Biochemist: The target is a SPOR domain-containing protein from a Peptococcaceae bacterium.

Target sequence: MADWINGPCFYVSCVDGDKFVLLAGPFRTHQEALDLVDKAAKLACKLDRKAAFYSFGTVKMADGHKQGILNKYLGV

Starting nanobody, numbered sequentially: QVQLVESGGGLVQAGGSLRLSCVVSGSVSSSVRHGWYRQAPGKQRELVAAIIFDEFTGYVDSVKGRFTISKDNAKKTVYLQMNSLKPEDTADYFCNLQLLYSFSGGVWGQGTQVTVSS

A model of the two together, with the target as the first chain:
């Protein structure tokens, strides 16, 4: 995996029932994540109709070693 | 200020149909979830159906294929079409509007009673 962030970073996230999911990221700034929340949430709904029940938002993480599950589809 | 007013509840025989309406007043952003919840006596309120981004719908398993949520943006109204009603569907039905990216509790209507007799 490339383009890791060592240190605090931001993701687009959602809560899938009791499971926390990283949809897009990592991003170095909160604004980068905020700019993609709508697009990521709409894509999640296209891929999983149960996403209509999910809570979407952003999250700050201690590091950015995980890739958001929708990164490839979002071109990030 | 956003207000929600439900209507369309009533008494219906098993197998029958009802259409619930939820009229939305005030200004609402496009990043919202409209939901129908229900609460039977002695039970917790449960989400039944939701529509987000005016397009994507979701349903709990017990109502799939029987209930349809829809939205008419011109009338600022969210509908719940309930077909093939069962006594188990008896409950107070509540319309809810929630901002997708906020932890506020959202806006609730006063509810409309649906009673399904056998």
């Amino acid at each position: 995996m490339a383009d890791w962030i060592n240190g605090p970073c931001f993701y687009v996230s959602c809560v899938d029932g009791d499971k926390f999911v990283l949809l897009a990221g990592p991003f170095r700034t909160h604004q980068e994540a905020l700019d993609l929340v709508d697009k990521a949430a709409k894509l999640a709904c296209k891929l999983d109709r149960k996403a209509a029940f999910y809570s979407f938002g952003t999250v700050k993480m201690a590091d950015g070693h995980k890739q958001g599950i929708l990164n490839k589809y979002l071109g990030v | 200020q956003v207000q929600l007013v439900e209507s369309g509840g009533g008494l219906v025989q098993a197998g029958g149909s009802l259409r619930l309406s939820c009229v939305v007043s005030g200004s609402v952003s496009s990043s919202v979830r409209h939901g129908w919840y229900r609460q039977a006596p002695g039970k917790q309120r449960e989400l039944v159906a939701a529509i987000i981004f005016d397009e994507f719908t979701g349903y709990v398993d017990s109502v799939k294929g029987r209930f349809t949520i829809s939205k008419d943006n011109a009338k600022k109204t969210v509908y719940l079409q309930m077909n093939s009603l069962k006594p188990e569907d008896t409950a107070d039905y509540f319309c809810n509007l929630q901002l997708l990216y906020s932890f506020s509790g959202g806006v609730w209507g006063q509810g409309t009673q649906v009673t399904v007799s056998s």

Structural biologist: Every structure and binding effect here comes from computation, not measurement.

Biochemist: In the binder's CDR2, Phe56 rests on target Cys45 and Lys46, while Thr57 grazes Arg49 and Ala52. Would Phe56Tyr with Thr57Gln strengthen predicted binding?

Structural biologist: No, it would stay about the same, so neither is kept. Tyr56 preserves the aromatic packing and adds target Arg49, while Gln57 remains peripheral.

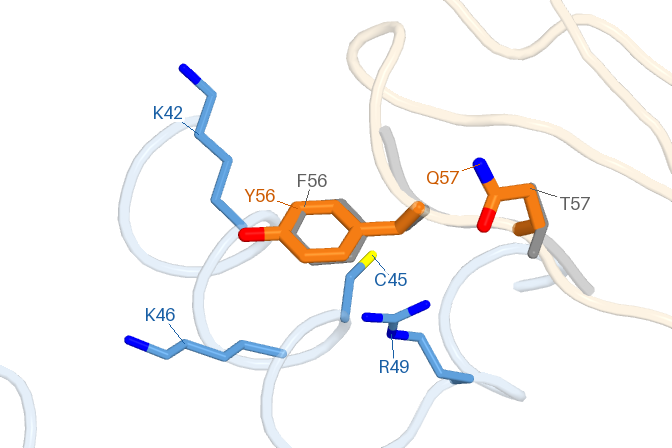
Phe56Tyr and Thr57Gln, with old side chains gray, new ones orange, and target Lys42, Cys45, Lys46 and Arg49 blue. Here and below, any dashes link polar atoms that lie close in one sampled model; a bond that most other predictions lack is treated as absent in the text.

Biochemist: Binder Arg33, in CDR1, hydrogen-bonds to the target backbone at Ala52 and Tyr54. Could Arg33Tyr boost predicted affinity?

Structural biologist: No, it likely reduces it, and no reliable pose emerges. Tyrosine probably cannot replace arginine's flexible array of hydrogen-bond donors.

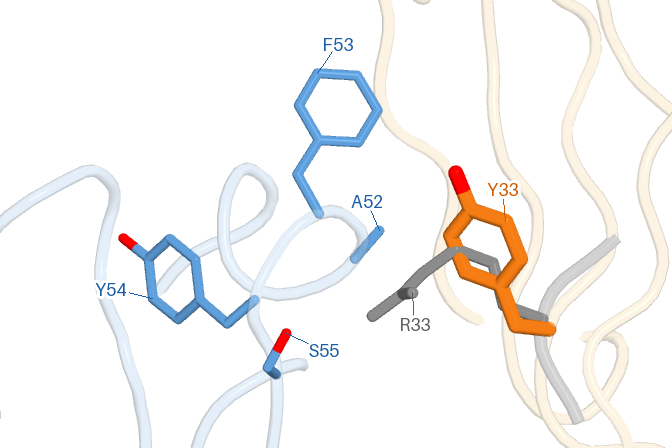
Arg33Tyr, overlaid on the earlier pose, beside target Ala52 through Ser55.

Biochemist: In CDR2, Ile52 sits against target Cys45, Ala52 and Phe56, and Gly58 skims Arg49, Ala52 and Phe53. Is the Ile52Tyr, Gly58Leu variant predicted to bind more strongly?

Structural biologist: No, it appears weaker, with uncertain placement. Tyrosine may overfill isoleucine's space, though leucine could also contribute.

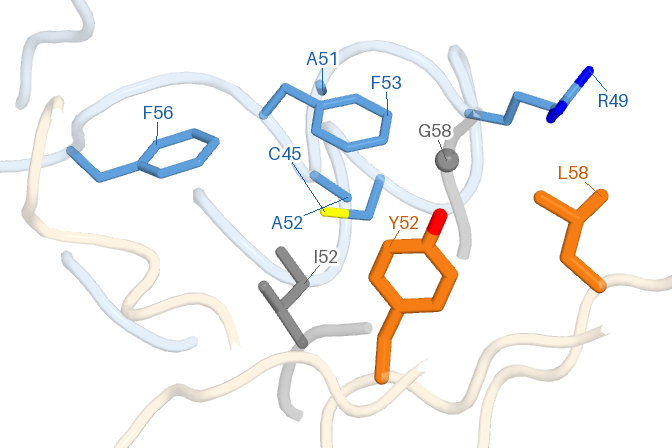
Ile52Tyr and Gly58Leu near target Cys45, Arg49, Ala52, Phe53 and Phe56.

Biochemist: The binder's Phe53, in CDR2, covers target Ala41, Lys42 and Cys45, and its Phe56 covers Cys45 and Lys46. Would Phe53Thr with Phe56Ser tighten modelled binding?

Structural biologist: No, it would weaken, leaving no dependable pose. Small polar residues probably cannot cover the helix as the rings do.

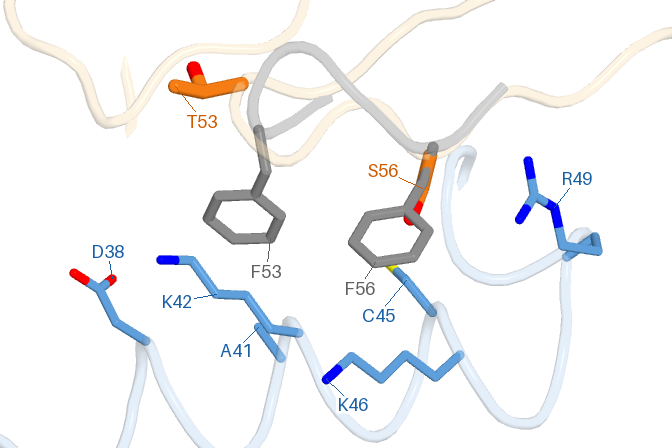
Phe53Thr and Phe56Ser, overlaid on the earlier pose, near target Ala41, Lys42, Cys45 and Lys46.

Biochemist: Could Phe53Leu at that helix contact boost predicted affinity, together with Tyr59Asp, where CDR2 brushes target Phe53?

Structural biologist: No, it likely falls, and the docking is uncertain. Leucine may cover too little helix, or the new charge may interfere.

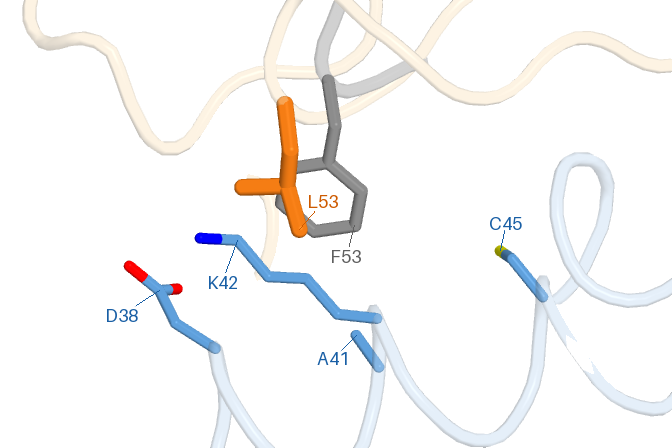
Phe53Leu beside target Asp38, Ala41, Lys42 and Cys45.

Biochemist: Is Phe56Asp alone, replacing the binder's ring on target Cys45 and Lys46, predicted to bind more strongly?

Structural biologist: No, it appears weaker and finds no convincing pose. Despite the positive charges nearby, this spot seems to need nonpolar packing.

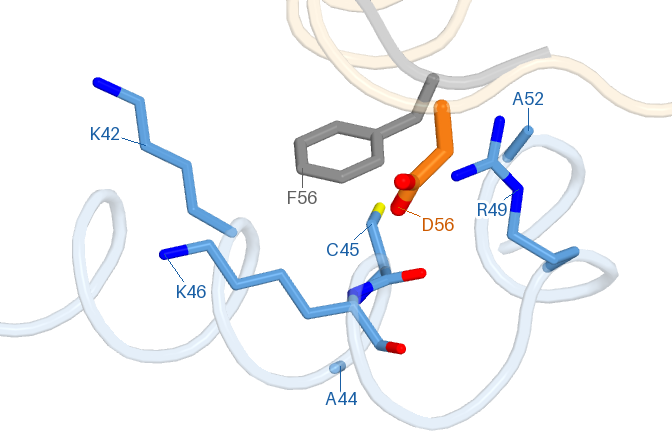
Phe56Asp, overlaid on the earlier pose, near target Cys45, Lys46 and Arg49.

Biochemist: Binder Arg33 bonds to the target backbone, and Ile52 touches target Cys45, Ala52 and Phe56. Would Arg33Gly with Ile52Leu strengthen predicted binding?

Structural biologist: No, it would weaken, with no trustworthy placement. I suspect the loss of arginine's hydrogen bonds, though leucine's effect is not isolated.

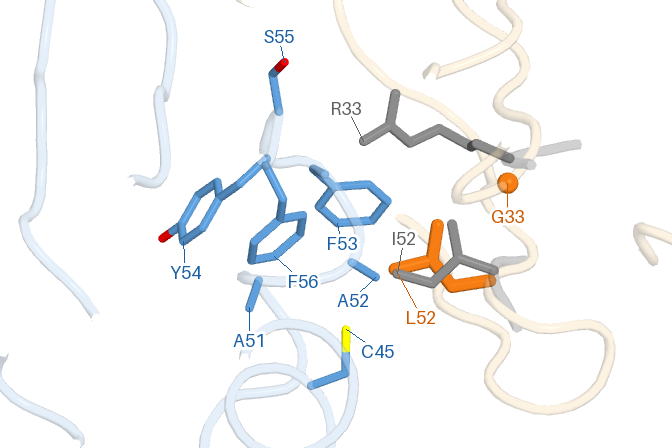
Arg33Gly and Ile52Leu near target Cys45 and Ala52 through Phe56.

Biochemist: In CDR2, Ala50 lies against target Phe53, which Tyr59 just brushes. Could Ala50His with Tyr59Ser boost predicted affinity?

Structural biologist: No, it likely drops, and the pose is unresolved. Histidine may crowd the target's ring, although serine could share the blame.

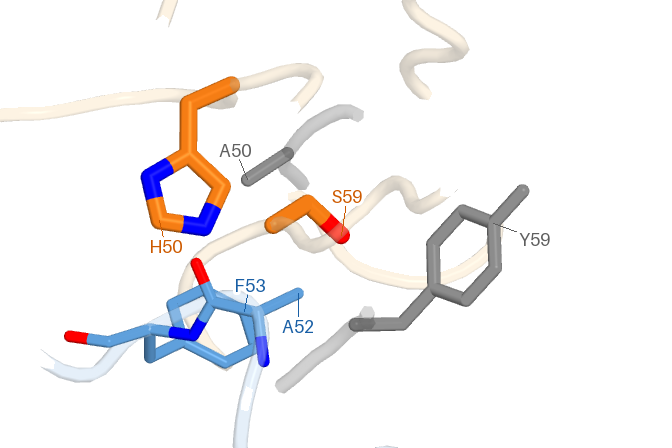
Ala50His and Tyr59Ser near target Ala52 and Phe53.

Biochemist: Is Ala50Val, again at target Phe53, predicted to bind more strongly with Thr57Asp, where the binder grazes Arg49 and Ala52?

Structural biologist: Yes, it appears stronger and becomes the current lead. Val50 adds target Ala52, while Asp57 forms a salt bridge and a backbone hydrogen bond with Arg49. Binder Ile52 loses Cys45. Charge pairing and fuller packing could each explain the gain.

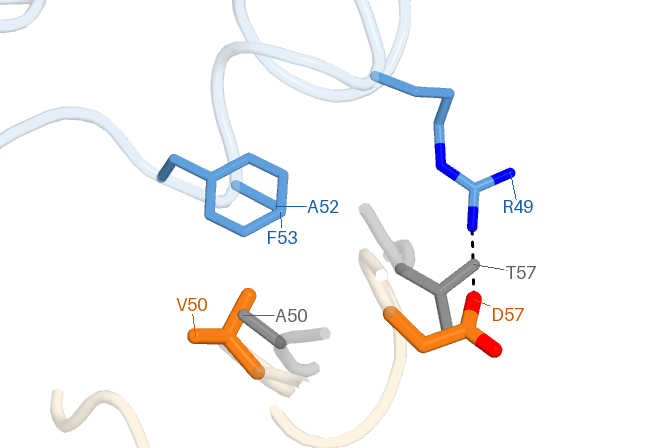
Ala50Val and Thr57Asp beside target Arg49, Ala52 and Phe53.

Biochemist: If the current lead carried Arg33Phe, replacing the arginine bonded to the target backbone, would predicted binding strengthen?

Structural biologist: No, it would weaken greatly, with no credible pose. A phenyl ring cannot donate hydrogen bonds, which likely explains it.

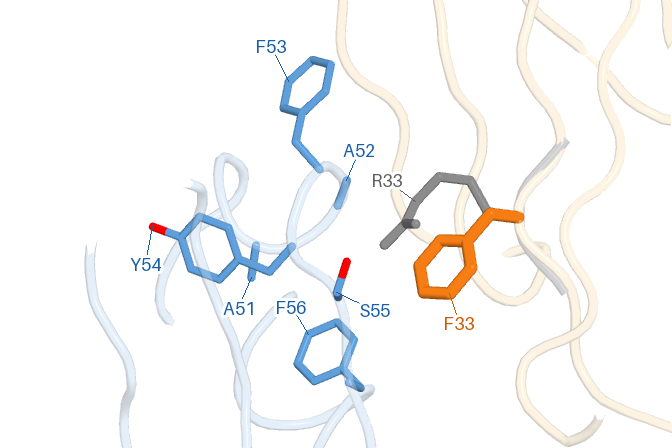
Arg33Phe, overlaid on the earlier pose, near target Ala51 through Phe56.

Biochemist: Tyr101, in CDR3, now only skims target Phe56 and Gly57. Could Tyr101Gly boost predicted affinity?

Structural biologist: Yes, it likely does, making this the current lead. Gly101 hydrogen-bonds to target Phe56, backbone to backbone, and binder Arg33 trades the backbone of Ala52 for that of Phe53. Shedding the ring probably lets the loop approach the target's strand.

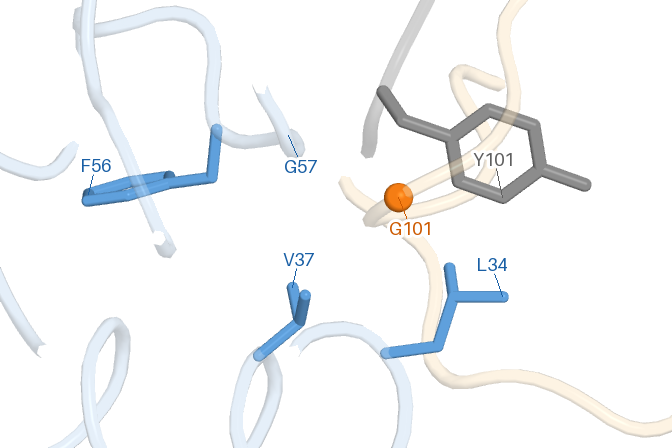
Tyr101Gly near target Leu34, Val37, Phe56 and Gly57.

Biochemist: Binder Gly58 makes glancing contact with target Phe53. Is Gly58Met predicted to bind more strongly?

Structural biologist: No, it appears comparable and is not kept. Met58 lies against target Arg49, Lys50, Ala52 and Phe53, and binder Asp57 gains a backbone hydrogen bond to Arg49. The contacts do not explain the lack of gain.

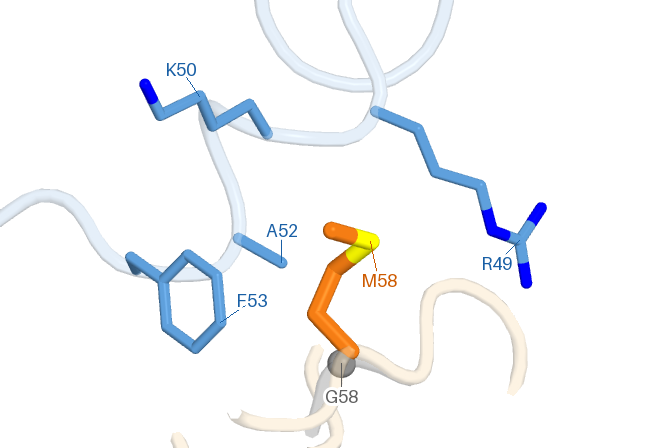
Gly58Met beside target Arg49, Lys50, Ala52 and Phe53.

Biochemist: Binder Val50 touches target Ala52 and Phe53, and Gly58 grazes the latter. Would Val50Ala with Gly58Asn strengthen predicted binding?

Structural biologist: Yes, it would, giving a new current lead. Ala50 keeps target Phe53, and Asn58 nestles against Arg49 and Phe53. Framework Val60 reaches that ring too, CDR3's Gln98 hydrogen-bonds to target Ser55, and Arg33 trades the backbone of Tyr54 for that of Ala52. The binder may seat better, though neither substitution is isolated.

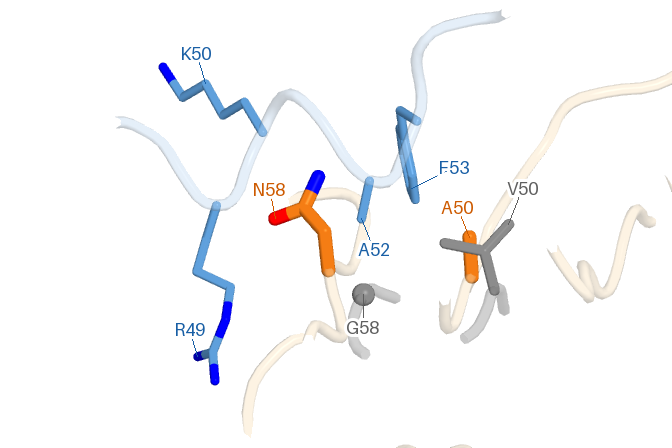
Val50Ala and Gly58Asn near target Arg49, Lys50, Ala52 and Phe53.

Biochemist: Binder Arg33 now bonds to target Ala52 and Phe53, while binder Phe56 covers Cys45, Lys46 and Arg49. Could Arg33Ala with Phe56Ile boost predicted affinity?

Structural biologist: No, it likely falls steeply, leaving placement uncertain. Losing the hydrogen bonds, the aromatic packing or both could account for that.

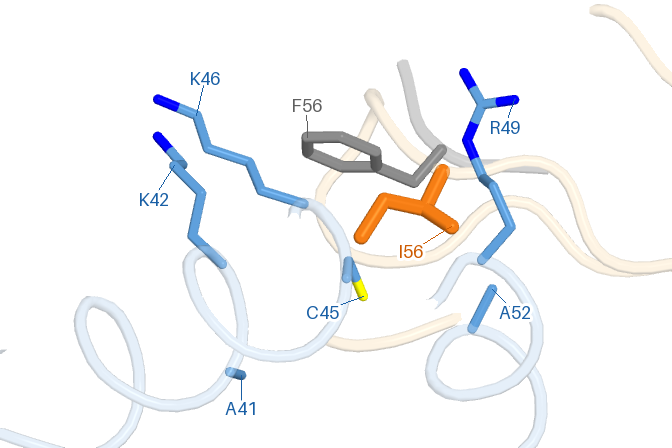
Phe56Ile, overlaid on the earlier pose, near target Cys45, Lys46 and Arg49.

Biochemist: Is Arg33Tyr, at that backbone contact, predicted to bind more strongly alongside Leu99Val, where CDR3 brushes target Phe56?

Structural biologist: No, it appears much weaker, without a reliable pose. Tyrosine alone was already unfavorable, so it is the likelier cause.

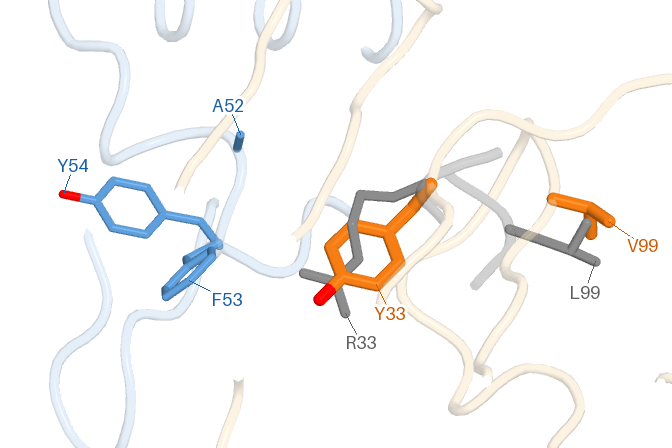
Arg33Tyr and Leu99Val, overlaid on the earlier pose, with target Ala52, Phe53 and Tyr54.

Biochemist: Binder Asp57 pairs with target Arg49, and Tyr59 skims target Phe53. Would Asp57Gln with Tyr59Phe strengthen predicted binding?

Structural biologist: No, it would stay about level, so the current lead stands. Gln57 merely grazes target Arg49 and Ala52, Phe59 remains marginal, and binder Val60 loses target Phe53. The salt bridge seems dispensable here, unless Phe59 compensates.

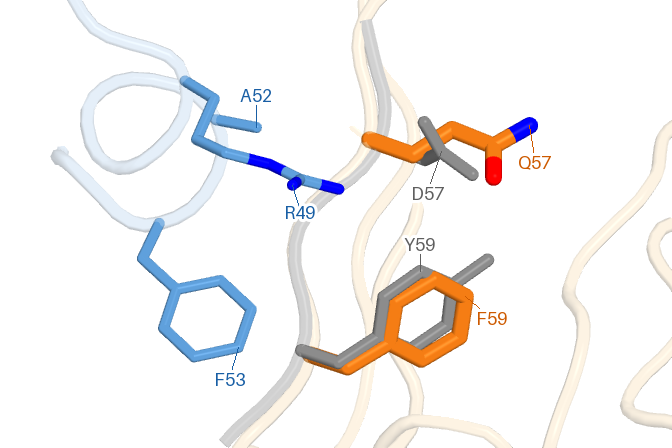
Asp57Gln and Tyr59Phe near target Arg49, Ala52 and Phe53.

Biochemist: His34, in CDR1, has no consistent contact with the target. Could His34Tyr boost predicted affinity?

Structural biologist: No, it likely stays level, and tyrosine is not kept. Binder Asn58 picks up target Lys50, but Tyr34 itself stays off the interface, probably why little changes.

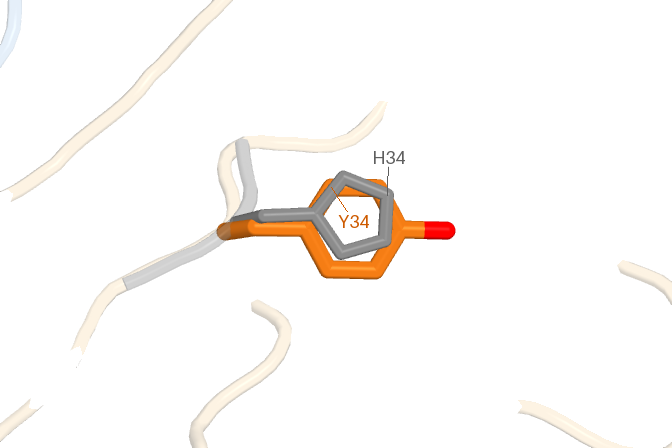
His34Tyr, with no target residue close enough to draw.

Biochemist: Binder Ile52 touches target Ala52 and Phe56, while CDR3's Phe103 spans strand residues Ser13 to Val15 and Ser55 to Gly57. Is Ile52Leu with Phe103Gln predicted to bind more strongly?

Structural biologist: No, it appears weaker. Leu52 keeps isoleucine's contacts, but Gln103 makes no lasting ones, and binder Gln98 loses target Ser55. That points toward the missing ring, without proving it.

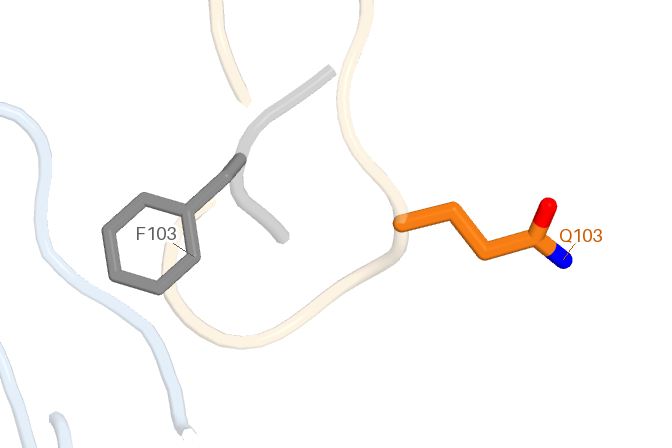
Phe103Gln, with the old binder overlaid on the new pose and no target residue close enough to draw.

Biochemist: In CDR2, Phe53 covers target Asp38, Ala41 and Lys42, and Glu55 makes a backbone hydrogen bond with Arg49. Would Phe53Trp with Glu55Met strengthen predicted binding?

Structural biologist: No, it would weaken sharply. Trp53 loses target Asp38, and Met55 only brushes Arg49. Binder Arg33, Ile52 and Val60 lose target Ala52, Phe56 and Phe53, respectively. The larger ring or the lost charge may unseat the binder.

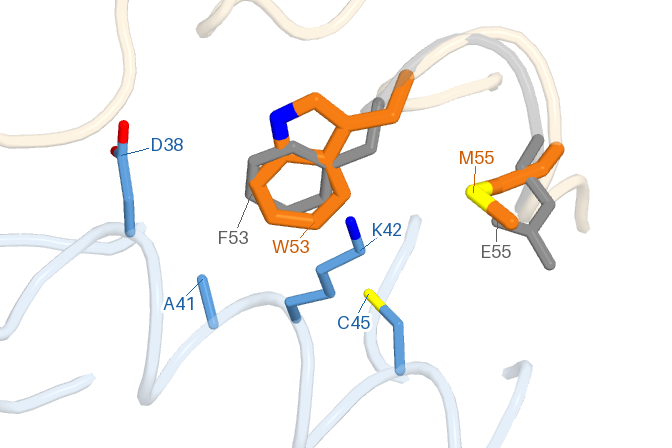
Phe53Trp and Glu55Met with target Asp38, Ala41, Lys42 and Cys45.

Biochemist: Which design comes out best?

Structural biologist: The one carrying Thr57Asp, Gly58Asn and Tyr101Gly. It is predicted to bind far better than the start, with a confidently modelled interface.

Its sequence: QVQLVESGGGLVQAGGSLRLSCVVSGSVSSSVRHGWYRQAPGKQRELVAAIIFDEFDNYVDSVKGRFTISKDNAKKTVYLQMNSLKPEDTADYFCNLQLLGSFSGGVWGQGTQVTVSS

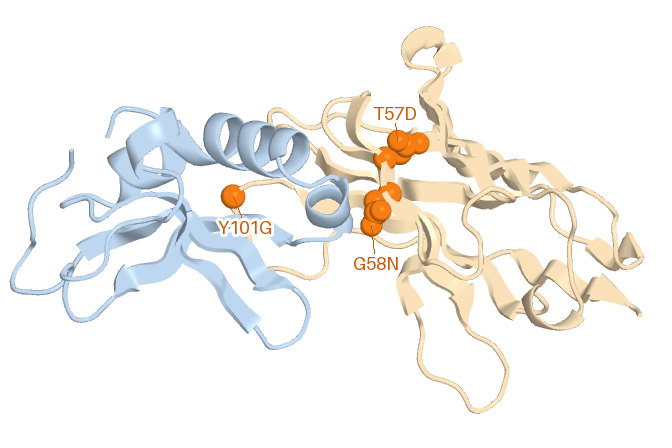
The final complex, with the target pale blue, the binder pale orange, and side chains that differ from the start as orange spheres.

Biochemist: What does this target want from a binder?

Structural biologist: The predictions favor Arg33 bonding to the target backbone at Ala52 and Phe53. They favor aromatic cover, with binder Phe53 and Phe56 on the helix (tyrosine seems tolerated at 56) and Phe103 on the strands. Gly101 allows backbone pairing with the target, and an aliphatic residue at binder position 52 fits against target Ala52 and Phe56.

The target's Phe53 is cradled by binder Leu47, a small residue at 50, Asn58 and Val60. Acidic Glu55 and Asp57 suit target Arg49, though the salt bridge looks optional.

They argue against replacing Arg33 or putting aspartate at binder position 56. Less certainly, since those substitutions come in pairs, they disfavor polar rings at 50 or 52 and replacing the binder's Phe53 or Phe103.